# Designing a minibinder against a bacterial DNA methyltransferase

The target was a bacterial DNA methyltransferase, or possibly one domain of it. Its site comprised one face of a helix, a neighboring strand and the adjoining loops.

Target sequence: MAADQNTGAPFSPTENRVMDALQSVIDPELGVDIVNLGLIYDVQVDDQQLCVITMTLTTMGCPVSNVLSQQIIEQALATDGVAKCKINLVWEPVWSPSMMTRYAKIALGIHE

Starting minibinder: PSLEEILERKLDEFRERAKREPIKEALRELKRELIEIRERLNVEIKMDVMPDKKGNVLVVVVDLDKNGNYEGGVKIIVEGKPDIDDEYRLQ

Modelled complex:
């Protein structure tokens, strides 16, 4: 089972469950979940059940980031196989609309 | 000791206390201790109890840098399934 999620290796079953749970976290400004927005760059759950979520935001210093971070941690901790969670907030690569799924682009009226 | 080590020790103490005391009293003591840590170290700490399929879950969320971003959290399964109310929460 691949341990490094930054190389495009498949997520483990636990990591997939975390990704599924994160679809419940809605960006309140855009009205689309943070997974479909492309904000989640990686999820790793190790053999100590520590979940590290590598993610970004669409704007630095977003005024609702505290609410999102709390919801992200709560959803990760609600997942079987996760006992501890940390957020790794990154600014590289810079988020762009091309990182959104087709669903998110349609929901926001963005045409590619 | 680091803040993470302090919190882990307090959560371990809570887990042991919950085996010997009514869960509600253990939760009140943990809340009091987390409030003290929050005030003394000037950090943000949230404590909540929420239900899941297997019982109630205690979630402790910590903002270590006071920027309004919570940086992580720890889950503890809380047996006894108390009614969820503000007495057992730290916002």
């Amino acid at each position: 089972m691949a341990a490094d999620q930054n190389t495009g290796a498949p997520f483990s079953p636990t990591e997939n469950r975390v990704m599924d749970a994160l679809q419940s976290v809605i960006d309140p400004e855009l009205g689309v979940d943070i997974v479909n927005l492309g904000l989640i760059y990686d999820v790793q759950v190790d053999d100590q059940q520590l979940c590290v979520i590598t993610m970004t935001l669409t704007t630095m210093g977003c005024p609702v980031s505290n609410v999102l971070s709390q919801q992200i941690i709560e959803q990760a901790l609600a997942t079987d196989g996760v006992a501890k969670c940390k957020i790794n907030l990154v600014w590289e690569p810079v988020w762009s609309p091309s990182m959104m799924t087709r669903y998110a682009k349609i929901a926001l009226g963005i045409h590619e | 000791p680091s803040l993470e080590e302090i919190l882990e020790r307090k959560l371990d103490e809570f887990r042991e206390r919950a085996k010997r005391e009514p869960i509600k009293e253990a939760l009140r003591e943990l809340k009091r201790e987390l409030i003290e840590i929050r005030e003394r170290l000037n950090v943000e700490i949230k404590m909540d109890v929420m239900p899941d399929k297997k019982g109630n879950v205690l979630v402790v969320v910590v903002d270590l840098d006071k920027n309004g971003n919570y940086e992580g959290g720890v889950k503890i399964i809380v047996e006894g399934k108390p009614d969820i109310d503000d007495e057992y929460r730290l916002q």

All structures here were modeled, so every effect on binding is a prediction rather than a measurement.

Initially, the binder's third strand paired with the target's backbone from Ala83 to Ile87, while its first helix offered glutamates to target lysines. Each candidate was made from the template, meaning the best design so far, and compared with it. Below, residues belong to the binder unless labeled as the target's.

## Candidate 1

In K46E/N69P/G73A, Lys46 had hydrogen-bonded to target Gln70, Gly73 had paired with the backbone of target Cys85, and loop residue Asn69 had no steady partner. The calculation strongly disfavored the candidate. No reliable pose emerged, perhaps because the lysine's bond was lost or the added methyl crowded the strand pairing.

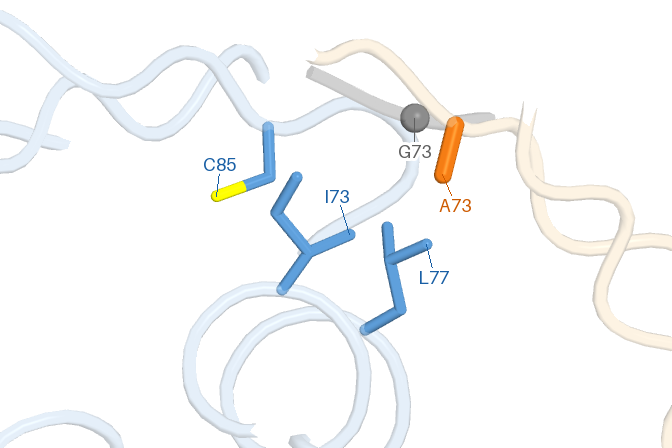
G73A is shown with the old residue in gray, the new in orange, and target Ile73, Leu77 and Cys85 in blue. Dashes in these pictures mark polar contacts in a single prediction; the description keeps to bonds found in a majority of the models.

## Candidate 2

D12E/F14A/K66E changed two first-helix residues and a loop lysine, none in steady contact with the target. Binding was predicted to be weaker, and the binder could not be placed confidently. Contacts did not explain this, though removing Phe14 may have loosened the binder's own fold.

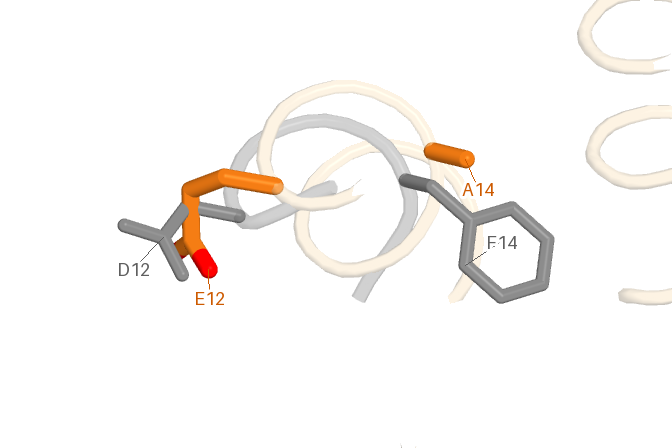
D12E and F14A are shown, with no target residue near enough to draw.

## Candidate 3

I35E/N69P/G73A combined a second-helix edit with the earlier loop and strand edits. Only Gly73 had a steady partner, target Cys85. The set was predicted to impair binding and left the pose uncertain. The recurring N69P/G73A pair was a plausible cause, but neither edit was isolated.

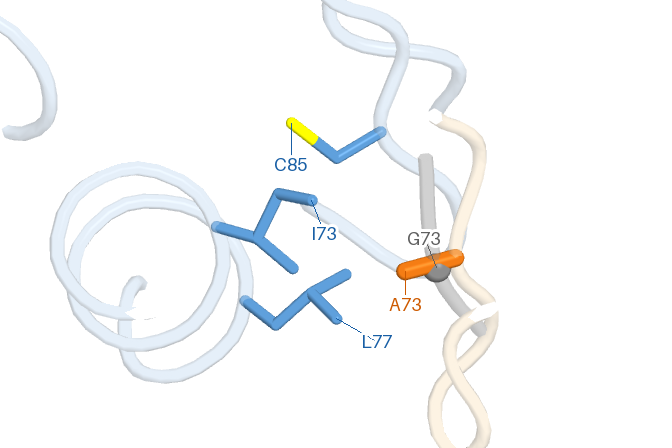
G73A appears beside target Ile73, Leu77 and Cys85.

## Candidate 4

V74E/K75R altered the third strand. Val74 had rested against target Lys84, while Lys75 had hydrogen-bonded to the backbone of target Leu77, Thr79, Val82 and Ala83. The pair was predicted to destabilize the complex greatly, with no dependable pose. Lysine's compact ammonium group may fit among the carbonyls at the target helix's end better than arginine's broad tip, although losing valine could also have mattered.

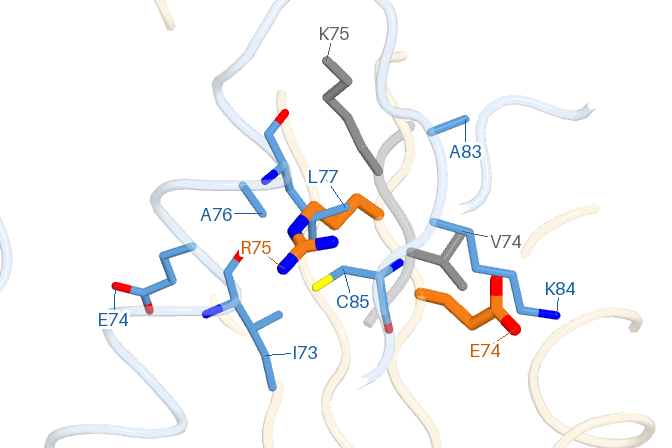
V74E/K75R is overlaid on the template's pose near target Leu77, Ala83 and Lys84.

## Candidate 5

E8W/K46N/M50W replaced Glu8, salt-bridged to target Lys84, and two first-strand residues, Lys46 and Met50, which had met target Gln70 and Glu74. The calculation disfavored it and found no convincing arrangement. Giving up two polar interactions while adding two bulky rings may have been responsible.

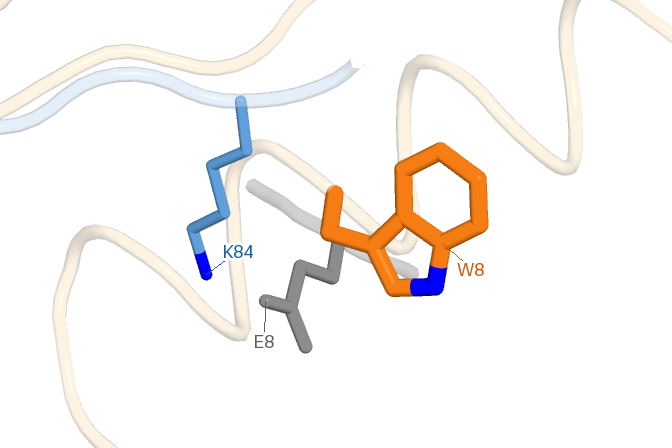
E8W is superimposed on the template's pose beside target Lys84.

## Candidate 6

V59I/K75Y changed a second-strand valine without a steady partner and the lysine that bonded to the target's backbone. Much weaker binding was predicted, and the pose was unresolved. Tyrosine cannot donate several hydrogen bonds as lysine does, making Lys75 the likelier loss.

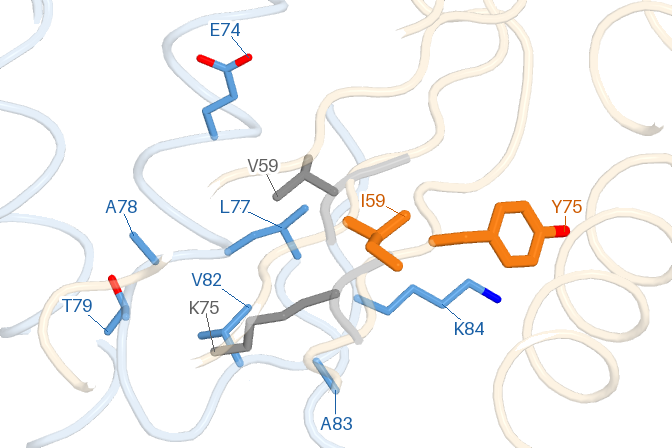
V59I/K75Y is laid onto the template's pose near target Leu77, Thr79 and Val82.

## Candidate 7

In M50Y/G72N, Met50 had leaned on target Glu74, and third-strand Gly72 had only grazed target Ile73, Cys85 and Lys86. Predicted binding was essentially unchanged, and the template was kept. Asn72 lay against target Lys86 and Tyr70 gained a backbone hydrogen bond to target Ser69, but Tyr50 found no steady contact. Gains and losses may have canceled.

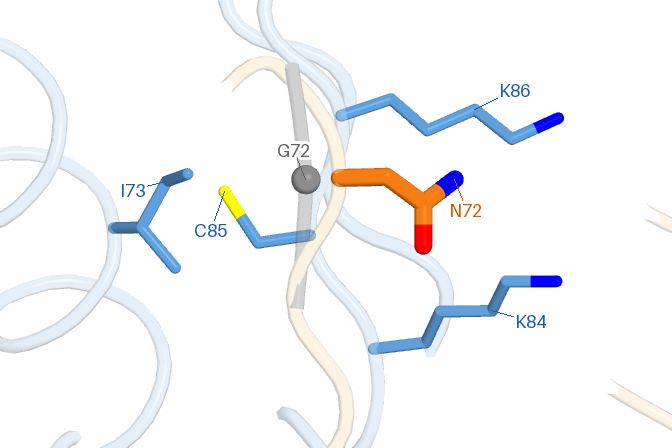
G72N is shown with target Ile73, Cys85 and Lys86.

## Candidate 8

K46L/N69Y/G73I replaced the lysine bonded to target Gln70, an unengaged loop asparagine and the glycine paired with target Cys85. It was predicted to impair binding severely. No trustworthy pose remained; a branched side chain at position 73 may have obstructed strand pairing, though the other edits could have contributed.

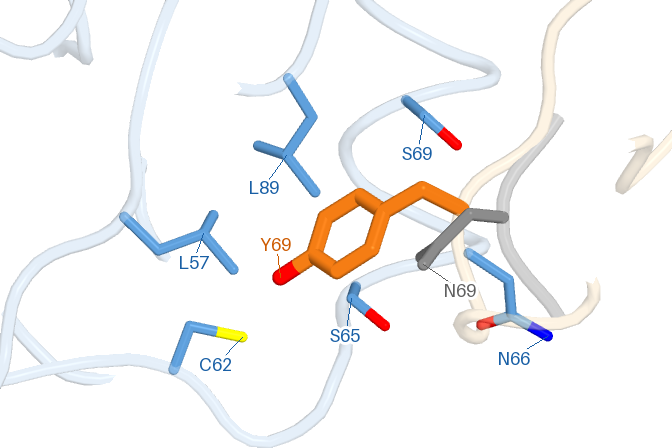
N69Y is drawn near target Ser65, Asn66 and Ser69.

## Candidate 9

V60F/V62F enlarged two second-strand valines, neither in steady contact with the target. The candidate was predicted to bind far more tightly and became the template.

Phe60 now reached target Leu77, and Phe62 reached target Ile73. The rings probably bridged a gap, burying hydrophobic residues one helical turn apart. Asn69 also bonded to the backbone of target Asn66, and Tyr70 gained packing and a backbone hydrogen bond with target Ser69, while Lys75 lost its packing against target Ala83.

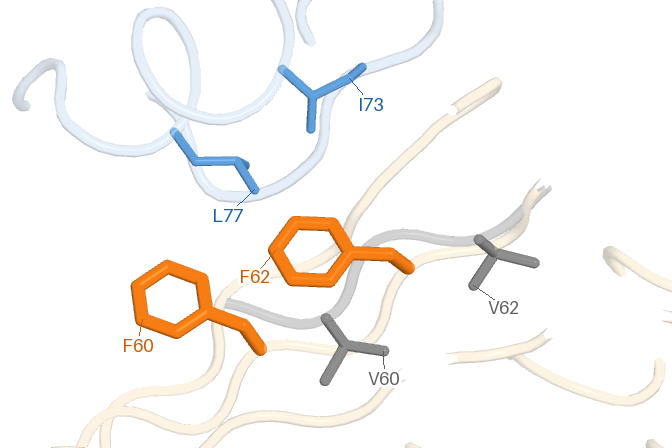
V60F/V62F is shown with target Ile73 and Leu77.

## Candidate 10

Y70S/G73V/K75D changed the loop tyrosine lying against target Ser69 and Gln70, along with the backbone-binding Gly73 and Lys75. The calculation heavily disfavored it and gave no reliable placement. Each edit had a plausible cost: serine removed a ring, valine added bulk at the pairing, and aspartate's side chain could not donate to carbonyls.

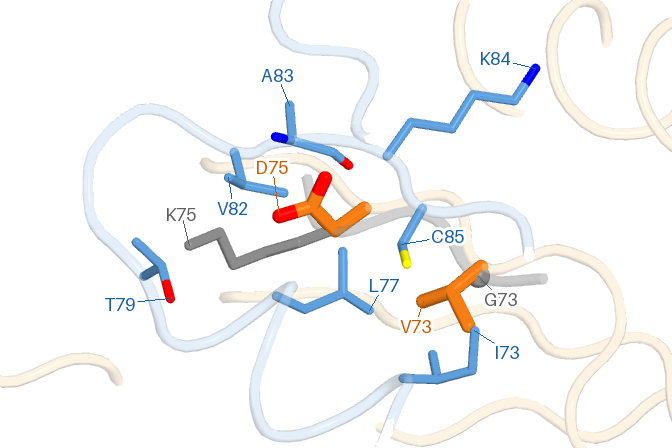
G73V and K75D are overlaid on the template's pose near target Leu77, Val82 and Cys85.

## Candidate 11

G68T/G73I replaced a loop glycine that brushed target Asn66 and the glycine opposite target Cys85. A large destabilization of the complex was predicted, with no settled pose. Alanine, valine and isoleucine at position 73 had all accompanied losses, suggesting little room there, although none was tested alone.

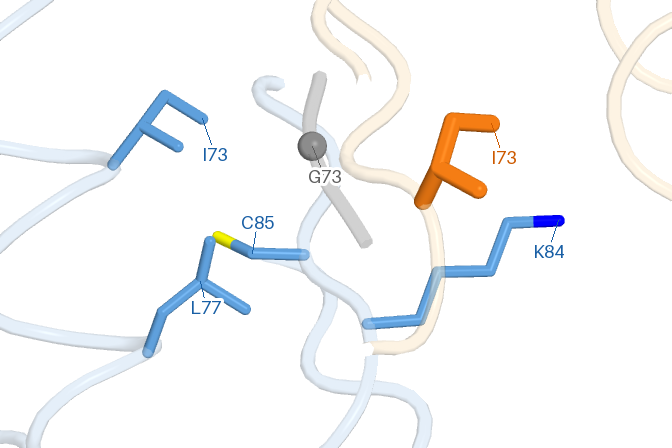
G73I is laid onto the template's pose beside target Ile73, Leu77 and Cys85.

## Candidate 12

E4N/F60I/F62I removed the glutamate bridging target Lys84 and Lys86 and the rings on target Leu77 and Ile73. It was predicted to bind more weakly. The binder shifted: Ile62 met target Ile73 and Glu74, but Ile60 hardly reached target Leu77 and Asn4 had no steady partner. New packing by Lys46 and Leu64 apparently could not offset the lost salt bridges and loop hydrogen bonds.

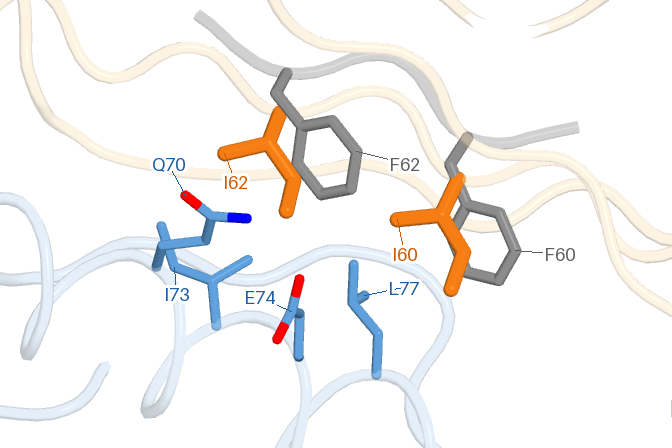
F60I and F62I appear with target Gln70, Ile73, Glu74 and Leu77.

## Candidate 13

E4Q/Y70F neutralized the partner of target Lys84 and Lys86 and removed the hydroxyl from the ring against target Ser69 and Gln70. The pair was predicted to impair binding greatly, leaving the pose in doubt. Since both edits roughly preserved shape, the charge, the hydroxyl or both probably mattered.

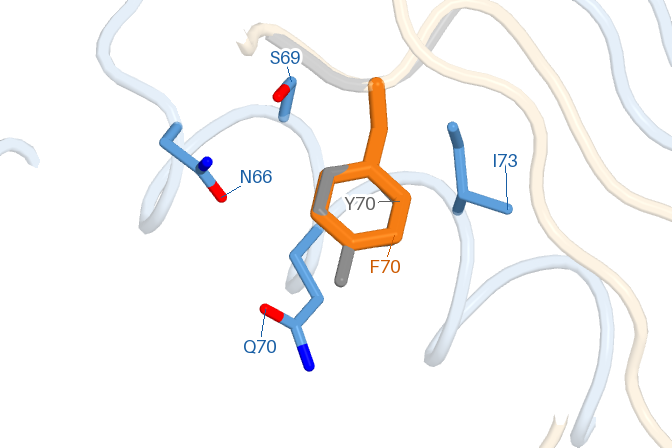
Y70F is shown among target Asn66, Ser69, Gln70 and Ile73.

## Candidate 14

F62V/Y70H shrank Phe62, which had covered target Ile73, and Tyr70, which had engaged target Ser69 and Gln70. The calculation strongly disfavored this candidate. Val62 still touched target Ile73 and Lys46 regained its bond to target Gln70, but His70 disengaged and Asn69 lost its hydrogen bond. A released loop and less buried surface were likely causes.

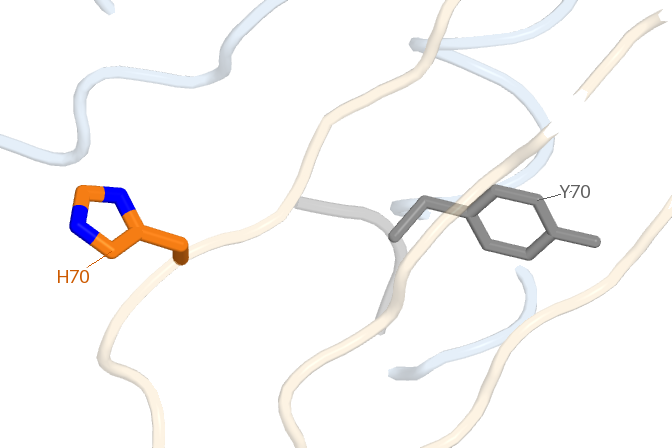
Y70H is shown with the template laid onto the new pose and no target residue within drawing range.

## Candidate 15

In E8D/D48N/M50K, Glu8 had formed a salt bridge with target Lys84, while first-strand Asp48 and Met50 had no steady contacts in this template. The edits were predicted to improve binding and were carried forward.

Asp8 kept the bridge, and Glu4 gained packing against target Lys84. Neither Asn48 nor Lys50 made steady contact, so contacts explained little. A less negative first strand may have suited nearby target Glu74, but no edit could be credited individually.

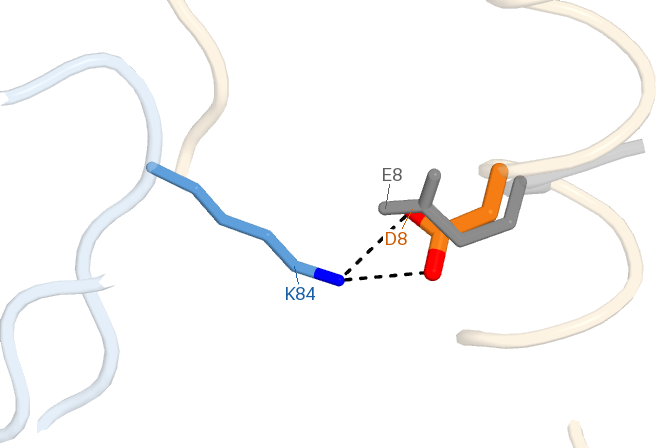
E8D is drawn beside target Lys84.

## Candidate 16

E4D/E71S/V74K altered Glu4, which had bridged both target lysines, Glu71, backbone-paired with target Ile87, and Val74, which had touched target Lys84. Binding was predicted to be far weaker. Ser71 preserved the pairing, but Asp4 reached only target Lys86, and Lys74 put positive charge beside target Lys84. Repulsion and the missing bridge probably outweighed contacts gained with target Asn66 and Ala83.

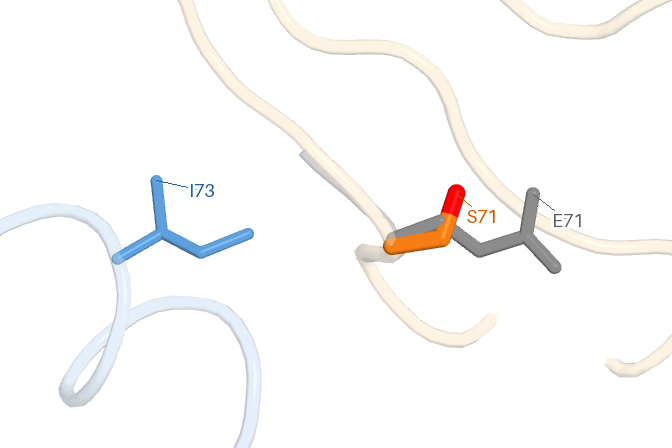
E71S appears with target Ile73.

## Candidate 17

K50M/F60V/P82V reversed two retained edits and replaced a loop proline; only Phe60 had a steady partner, target Leu77. The set was predicted to destabilize the complex substantially. Val60 still touched that leucine and Met50 returned to target Glu74, but Asn69 lost its contacts and Glu4 its packing on target Lys84. The ring may have helped seat the whole binder, though its effect was not isolated.

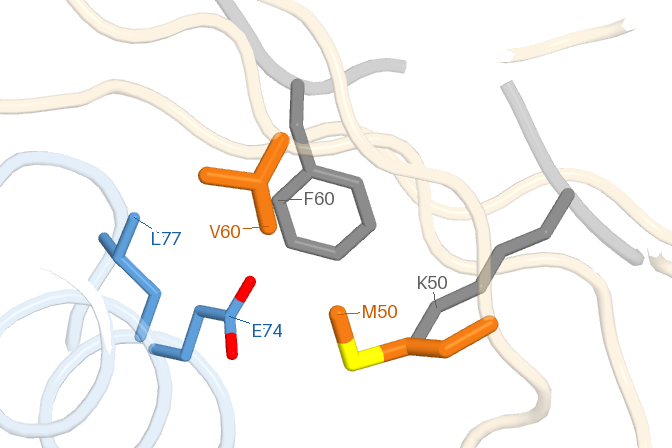
K50M and F60V are shown with target Glu74 and Leu77.

## Candidate 18

N69P/I84L changed two loop residues. Asn69 had touched target Ser65 and bonded to the backbone of target Asn66; Ile84 had no steady partner. The calculation disfavored the pair. Pro69 met target Val64, Lys50 bridged to target Glu74 and Val61 reached the helix, but Phe60 and Phe62 lost target Leu77 and Ile73. Proline cannot donate a hydrogen bond and restricts the backbone, which may have reseated the sheet.

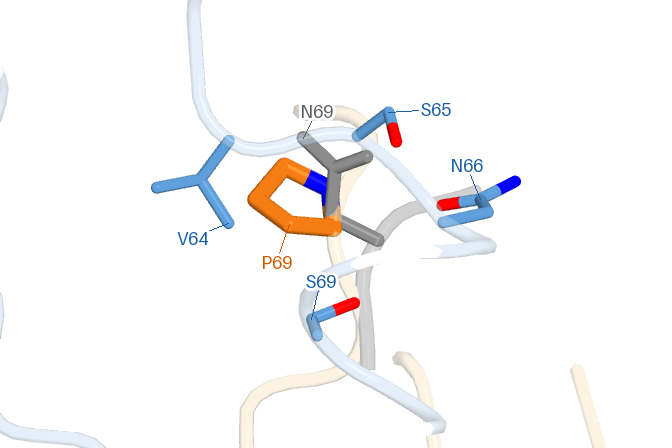
N69P is drawn with target Val64, Ser65, Asn66 and Ser69.

## Candidate 19

P22S/N69P replaced a loop proline lacking steady contact and, again, the asparagine at target Ser65 and Asn66. Weaker binding was predicted. Pro69 had no steady partner, and the same exchange recurred, with Lys50 and Val61 engaging while both phenylalanines lost their hydrophobic partners. The repetition suggested the shared N69P edit as the cause.

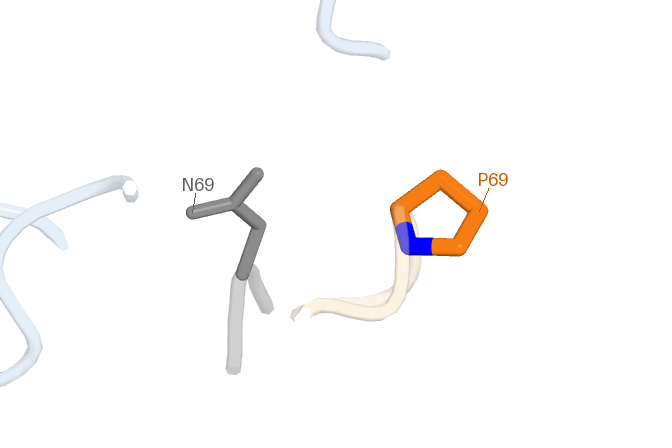
N69P is shown with the template laid onto the new pose and no target residue close enough to include.

## The final design

Candidate 15 was best overall. It carried E8D/D48N/M50K/V60F/V62F and was predicted to bind far more tightly than the starting design, with a confidently modeled interface.

Final sequence: PSLEEILDRKLDEFRERAKREPIKEALRELKRELIEIRERLNVEIKMNVKPDKKGNVLVFVFDLDKNGNYEGGVKIIVEGKPDIDDEYRLQ

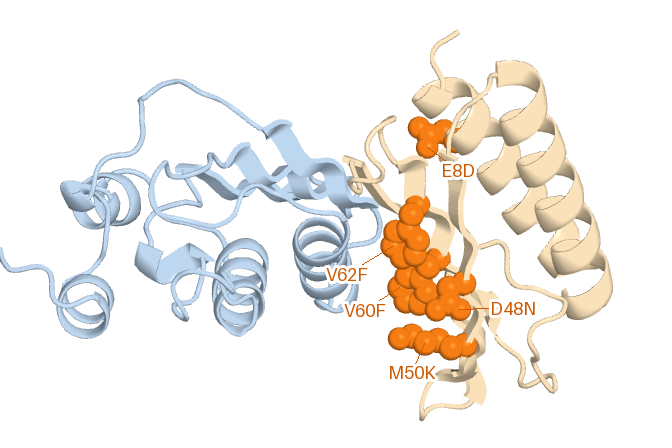
The final complex shows the target in pale blue, the binder in pale orange, and side chains differing from the start as orange spheres.

## What this target wants from a binder

The predictions favored a paired strand, with Glu71, Gly73 and Lys75 bonded to the backbone of target Ile87, Cys85 and Ala83. Glycine appeared to suit position 73, and lysine at 75 supplied hydrogen bonds to the carbonyls of target Leu77 and Val82.

Beside that strand, they favored large aromatics at 60 and 62 over target Leu77 and Ile73, with Asn69 and Tyr70 holding the loop near the helix's start. Target Lys84 and Lys86 were best met by a long acidic side chain at 4, an acid at 8 and nonpolar valine at 74. A less acidic first strand may also have helped.

Because edits always came in groups, these preferences remain inferences. On that basis, the predictions argued against adding a side chain at 73, replacing Lys75 or Tyr70, shrinking the phenylalanines, shortening or neutralizing Glu4, putting proline at 69, or placing positive charge beside target Lys84.